The target was a heme-binding protein from Actinomycetes.

Target sequence: MSTLNLETTARIVAAGREAATGIGVAMSIAIVDPAGNLVEFQRMDGAWLGSVDIAQRKARTSALFPMPSSVLGEMSQPGGPIYGIETSNGGLVSFGGGFPLAAADGTVIGAVGVSGGLVEQDVAVAEAVVKAV

Starting minibinder sequence: HLTEEERREREAEVRFYRRLLKNLPLGFFNLLQFMKDNGYSDDDIEKVTKYIEKYFKKLEKKEEKVLSQ

Predicted structure:
Amino acid sequence: MSTLNLETTARIVAAGREAATGIGVAMSIAIVDPAGNLVEFQRMDGAWLGSVDIAQRKARTSALFPMPSSVLGEMSQPGGPIYGIETSNGGLVSFGGGFPLAAADGTVIGAVGVSGGLVEQDVAVAEAVVKAV
Amino acid sequence: HLTEEERREREAEVRFYRRLLKNLPLGFFNLLQFMKDNGYSDDDIEKVTKYIEKYFKKLEKKEEKVLSQ
């Protein structure tokens, strides 16, 4: 059985909050299922307003392809071969901070998206979420 | 000698790269198929293919580095 459940979702989001607290940045953390439907969302106190939608769209990016959100973004830069792909799927965010969540066998069971700090901070927090699975 | 916490962190990091390497081919195949079906040029498809190969090799190197520690 390769689906996220409430217990797992709660644990991995807590790992993300701990990482964000450790670097002193308030984050929005979103978890989606493989189809990109929202499963869990937490906004840490003080996370800026724009992070709410951005975290969710990073998670959708990472579920729907699937791939890390920054990987898509690197190929979609101006002049790149898939420039503009972010307008698909109702709108995607392709900055770093999104990753697929996978079971031990590599099956994608969902994705995480994190926003609230510098892109590298978002990535570090998102990686903490993934490593907790 | 690693502490117990350090061992757990190393295992989690190896697991991170292994799972990512296992699921990336699906995302890349989906993207390449989308490009072929929607009239992207052979040149653009080749650019994406080369990026995919480079990224996959980079992740393999990162996994190897963690395992060698």

All structures and binding outcomes described here came from prediction, and none was measured.

## Positions 48 and 51

Changing the binder's valine 48 to isoleucine and tyrosine 51 to asparagine, both in helix 2, was predicted to be damaging. Ile48 added the target's Ile82 to its contacts, but Asn51 kept only target Met75, losing Glu74. Binder Phe28 also separated from target Met67 and Val71. Removing the aromatic ring may have loosened this patch, although neither substitution was tested alone.

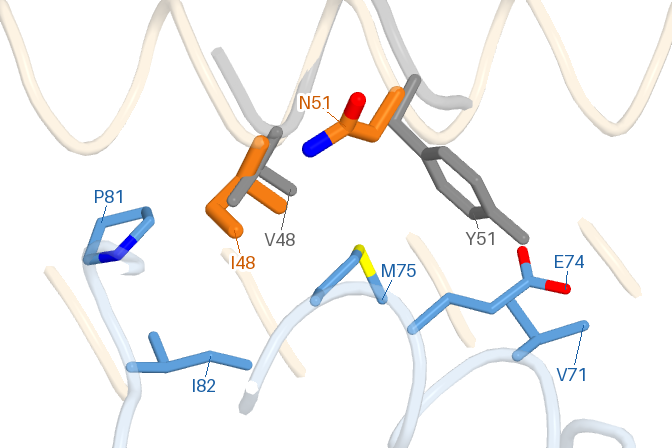
Valine 48 to isoleucine and tyrosine 51 to asparagine, with old side chains gray, new ones orange, and target residues, including Glu74, Met75 and Ile82, blue. The close-ups each come from a single predicted structure, whose polar contacts are dashed; the text goes by what most predictions agree on, which may be fewer bonds.

## Position 19

Arginine 19 to alanine, in helix 1, was also predicted to be damaging. The arginine had lain along target Ala102, Ala103 and Ala104, hydrogen-bonding to the Ala102 backbone. Alanine only grazed Ala102, probably lacking the reach and polar tip that suited this loop.

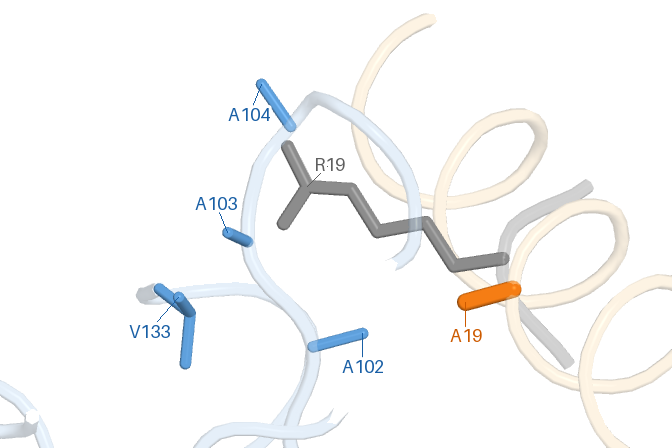
Arginine 19 to alanine beside target Ala102, Ala103 and Ala104.

## Position 19 again

A mutant carrying arginine 19 to phenylalanine was predicted to be severely damaging. The ring met target Pro100, Leu101 and Ala102 but could not donate a hydrogen bond. As in the alanine mutant, binder Arg15 lost its bond to the target's Lys131 backbone. Hydrophobic bulk seemed a poor replacement for a flexible, charged chain.

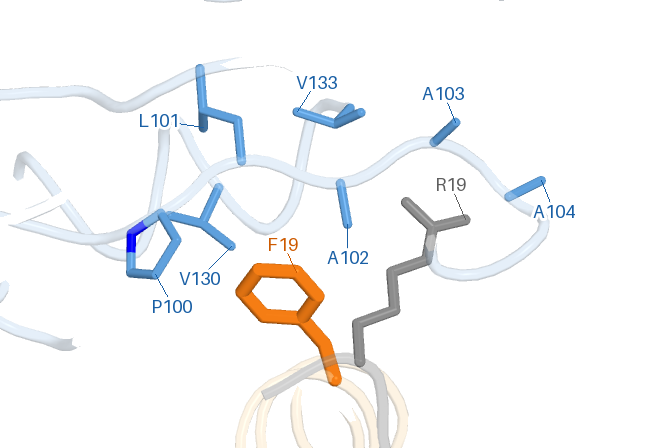
Arginine 19 to phenylalanine near target Pro100, Leu101 and Ala102.

## Positions 12 and 51

Together, alanine 12 to glutamate in helix 1 and tyrosine 51 to tryptophan were predicted to be damaging. Trp51 extended its contacts to target Val71, but Glu12 only brushed target Lys131, against which alanine had rested. Binder Arg15 and Arg19 both lost their hydrogen bonds to the target backbone. Either substitution could have been responsible.

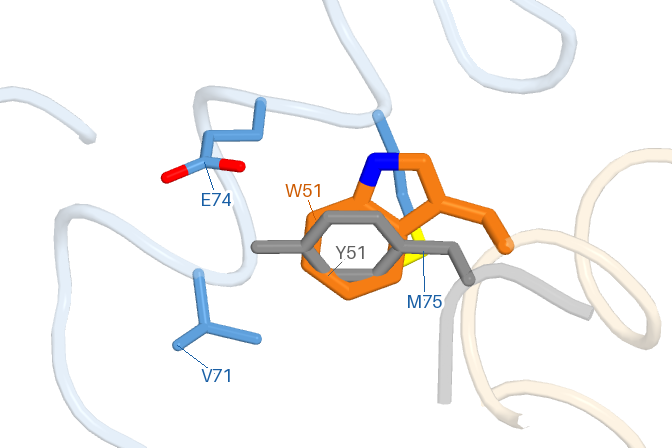
Tyrosine 51 to tryptophan with target Val71, Glu74 and Met75.

## Position 64

Glutamate 64 to alanine, late in helix 2, was predicted to be tolerated, with essentially no change. Neither side chain engaged the target consistently, which probably explained the indifference. The starting sequence remained the working design.

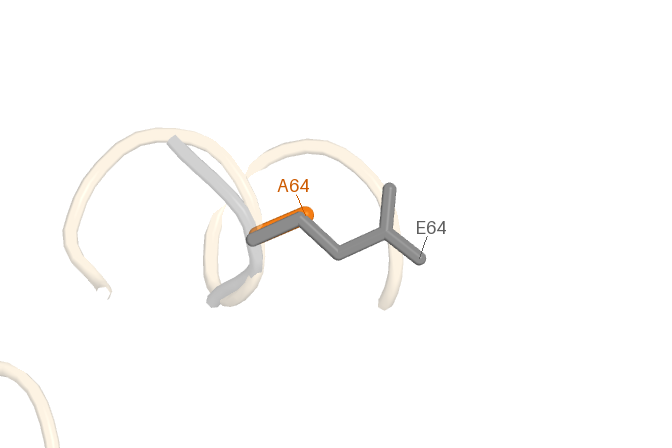
Glutamate 64 to alanine, with no target residue near enough to draw.

## Position 22

Changing lysine 22 to alanine in helix 1 was predicted to be advantageous. The lysine had hydrogen-bonded to the target's Ala104 backbone and leaned on Gly106, which alanine scarcely reached. Binder Arg15 and Arg19 also lost their hydrogen bonds. In exchange, binder Leu20 and Asn23 settled against target Pro100, and Asn23 bonded to the target's Gly106 backbone. The smaller residue may have let its neighbors seat better. This mutant became the working design.

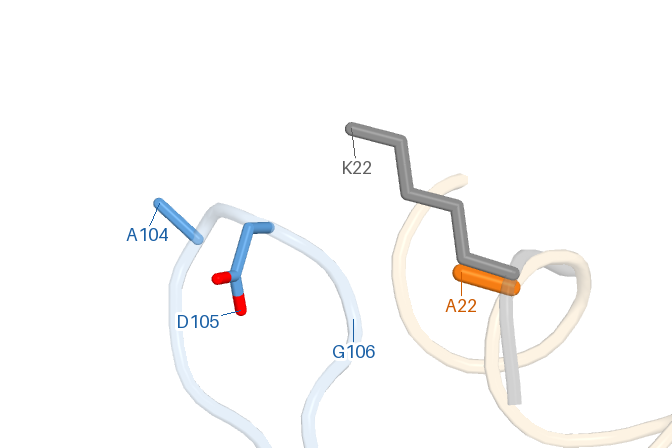
Lysine 22 to alanine beside target Ala104, Asp105 and Gly106.

## Positions 19 and 27

Arginine 19 to lysine with glycine 27 to glutamate, both in helix 1, was predicted to be highly damaging. No reliable binding arrangement emerged, so new contacts could not be assigned. Gly27 had sat just against target Phe65, Pro66 and Met67, a nonpolar surface that might disfavor a carboxylate, but the lysine could also have contributed.

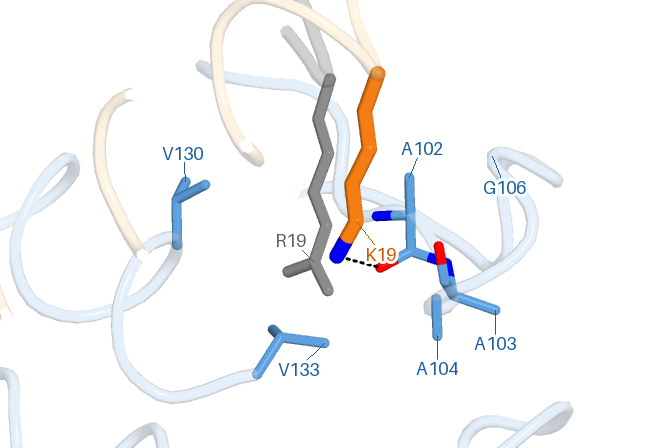
Arginine 19 to lysine near target Ala102, Ala103 and Ala104.

## Position 24

In helix 1, leucine 24 to phenylalanine was predicted to be damaging. The ring made fuller contact with target Met67 than leucine had, while binder Leu26 parted from target Val108. The added bulk may have disturbed nearby packing, though the contacts gave no clear explanation.

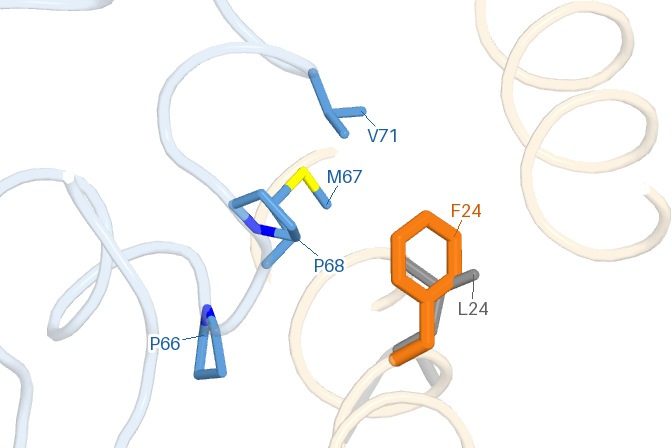
Leucine 24 to phenylalanine with target Pro66, Met67 and Pro68.

## Positions 18 and 59

The combination of arginine 18 to lysine in helix 1 and leucine 59 to phenylalanine in helix 2 was predicted to be advantageous. Neither original residue had made persistent contact with the target, nor did Lys18. Phe59, however, reached target Pro68 and Val71, and binder Phe28 gained contacts with target Met67 and Met75. Wider hydrophobic coverage was a plausible cause, although the substitutions were not separated. Both entered the working design.

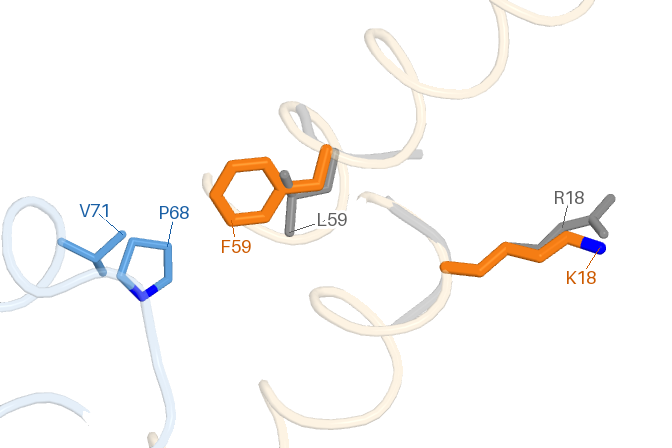
Leucine 59 to phenylalanine and arginine 18 to lysine, with target Pro68 and Val71.

## Position 40

Tyrosine 40 to arginine, in the loop between the binder's helices, was predicted to be strongly damaging. Arginine preserved the contact with target Ile82 and added a hydrogen bond to the target's Tyr83 backbone, so the contacts did not explain the decline. A charge may have been costly beside this nonpolar residue.

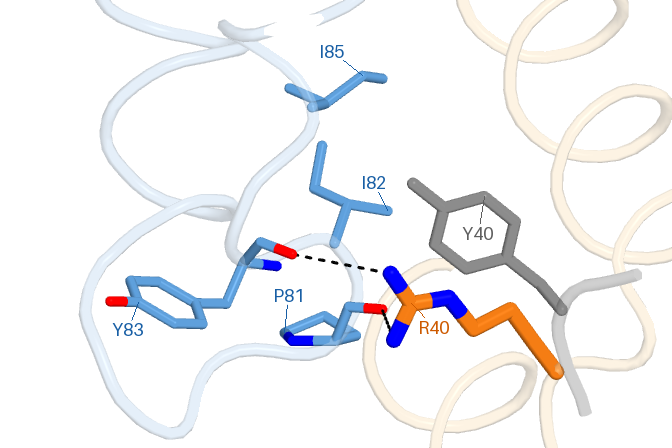
Tyrosine 40 to arginine near target Pro81, Ile82 and Tyr83.

## Position 31

Changing leucine 31 to histidine in helix 1 was predicted to be severely damaging. Leucine had nestled among target Phe65, Leu72, Met75 and Ile82, whereas the mutant could not be placed with confidence. A polar ring was probably ill suited to this hydrophobic cluster.

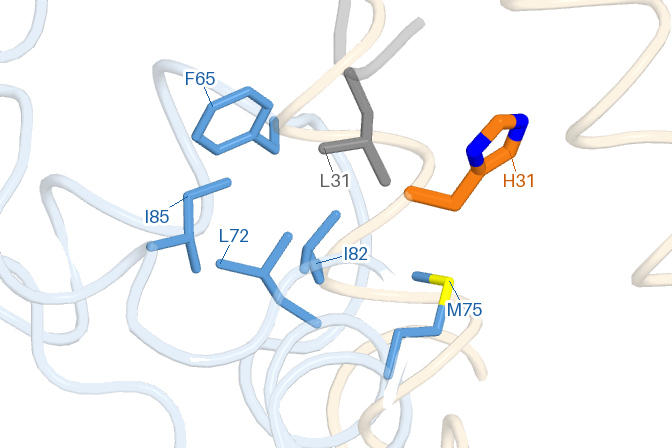
Leucine 31 to histidine, overlaid on the earlier design's pose, among target Phe65, Leu72, Met75 and Ile82.

## Positions 28 and 51

Phenylalanine 28 to tyrosine in helix 1, paired with tyrosine 51 to aspartate, was predicted to be damaging. Tyr28 retained target Met67 and Met75, but Asp51 lost contact with target Glu74, whose negative charge may have repelled it. Every mutant replacing Tyr51 had fared worse, though each carried a second substitution.

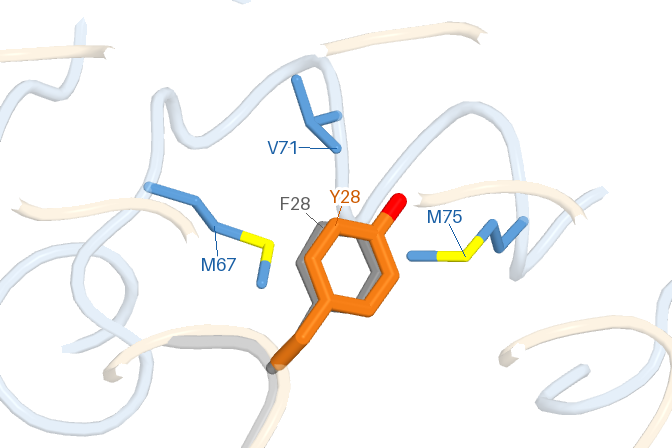
Phenylalanine 28 to tyrosine with target Met67, Val71 and Met75.

## Positions 19 and 27 again

A mutant combining arginine 19 to valine and glycine 27 to phenylalanine was predicted to be highly damaging. Val19 kept target Ala102 and added Gly106, while Phe27 pressed against target Phe65, Met67, Val71, Leu72 and Met75. But the binder shifted: its Phe16 lost target Glu127 and Lys131, and its Asn23 lost target Pro100. The new ring may have acted as a wedge where glycine had allowed close approach, although the valine's share was unknown.

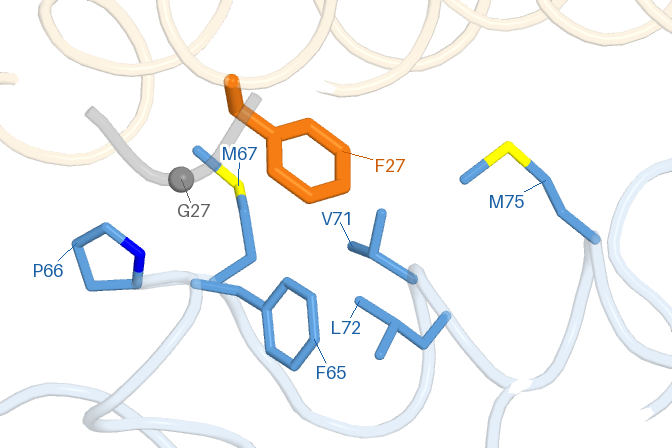
Glycine 27 to phenylalanine among target Phe65, Met67, Leu72 and Met75.

## Positions 34 and 58

Phenylalanine 34 to tryptophan in helix 1 and lysine 58 to arginine in helix 2 were jointly predicted to be very damaging. No dependable complex was obtained. Phe34 had fitted against target Phe65, Ile85 and Ser88, while Lys58 had no lasting partner on the target. This suggested, without establishing it, that the indole was too large.

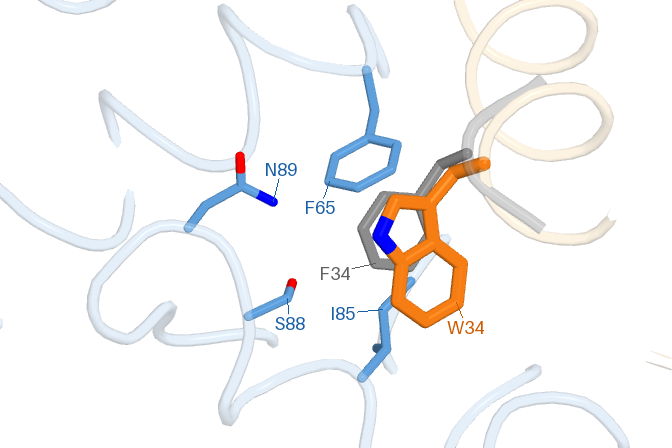
Phenylalanine 34 to tryptophan beside target Phe65, Ile85 and Ser88.

## Positions 28 and 31

Introducing phenylalanine 28 to isoleucine with leucine 31 to glutamine was predicted to be severely damaging. The binder's placement became uncertain. The pair removed a ring from target Met67 and Met75 and put an amide where leucine had met nonpolar side chains, and either change could have undermined hydrophobic packing.

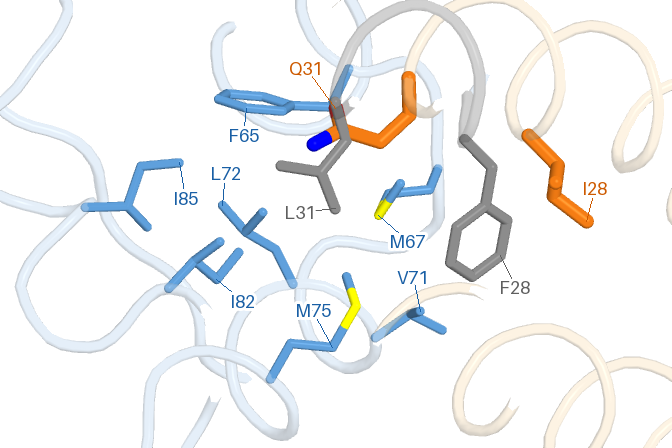
Leucine 31 to glutamine and phenylalanine 28 to isoleucine, with target Phe65, Met67, Met75 and Ile82.

## Positions 28 and 31 again

Phenylalanine 28 to methionine with leucine 31 to alanine was likewise predicted to be highly damaging. Met28 only skimmed target Phe65 and Met67. Ala31 kept target Phe65 but lost Leu72, Met75 and Ile82. Since both replacements were nonpolar, size and shape apparently mattered as well as hydrophobicity.

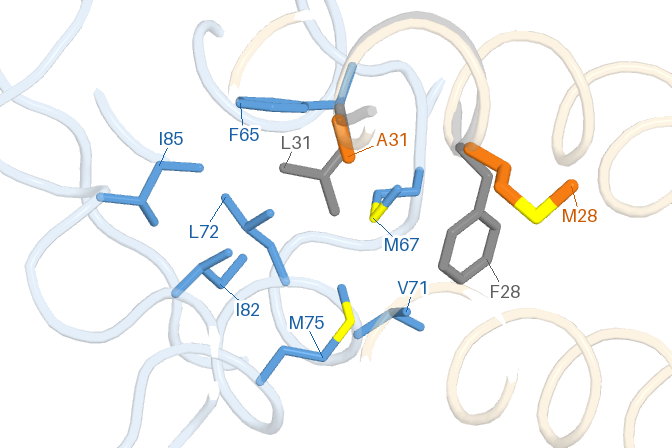
Leucine 31 to alanine and phenylalanine 28 to methionine, with target Phe65, Met67, Leu72 and Met75.

## What the predictions favored

The best design carried lysine 22 to alanine, arginine 18 to lysine and leucine 59 to phenylalanine. It was predicted to be far better than the start, with a confidently modelled interface.

Final sequence: HLTEEERREREAEVRFYKRLLANLPLGFFNLLQFMKDNGYSDDDIEKVTKYIEKYFKKFEKKEEKVLSQ

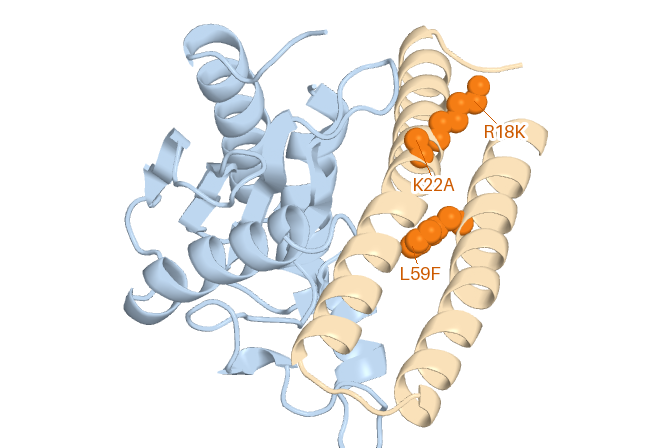
The whole final complex, with the target pale blue, the binder pale orange and side chains differing from the start as orange spheres.

The predictions favored well-fitted hydrophobic side chains over the target's Phe65, Met67, Met75 and Ile82. On the binder, this meant leucine at 31, phenylalanine at 28 and 34, and tyrosine at 40 and 51, with phenylalanine at 59 extending coverage to target Pro68 and Val71. At a second patch, binder Phe16 and Leu20 covered target Phe99, and binder Asn23 bonded to the target's Gly106 backbone. Nearby, the binder did best with a long, charged arginine at 19 and a small alanine at 22.

The predictions disfavored polar or undersized residues at binder position 31, arginine at 40, extra bulk at 24 or 34, and replacement of Gly27. The evidence for positions 27, 28, 34, 51 and 59 came only from paired substitutions. Added contacts alone were a poor guide, since several mutants gained them and still fared worse.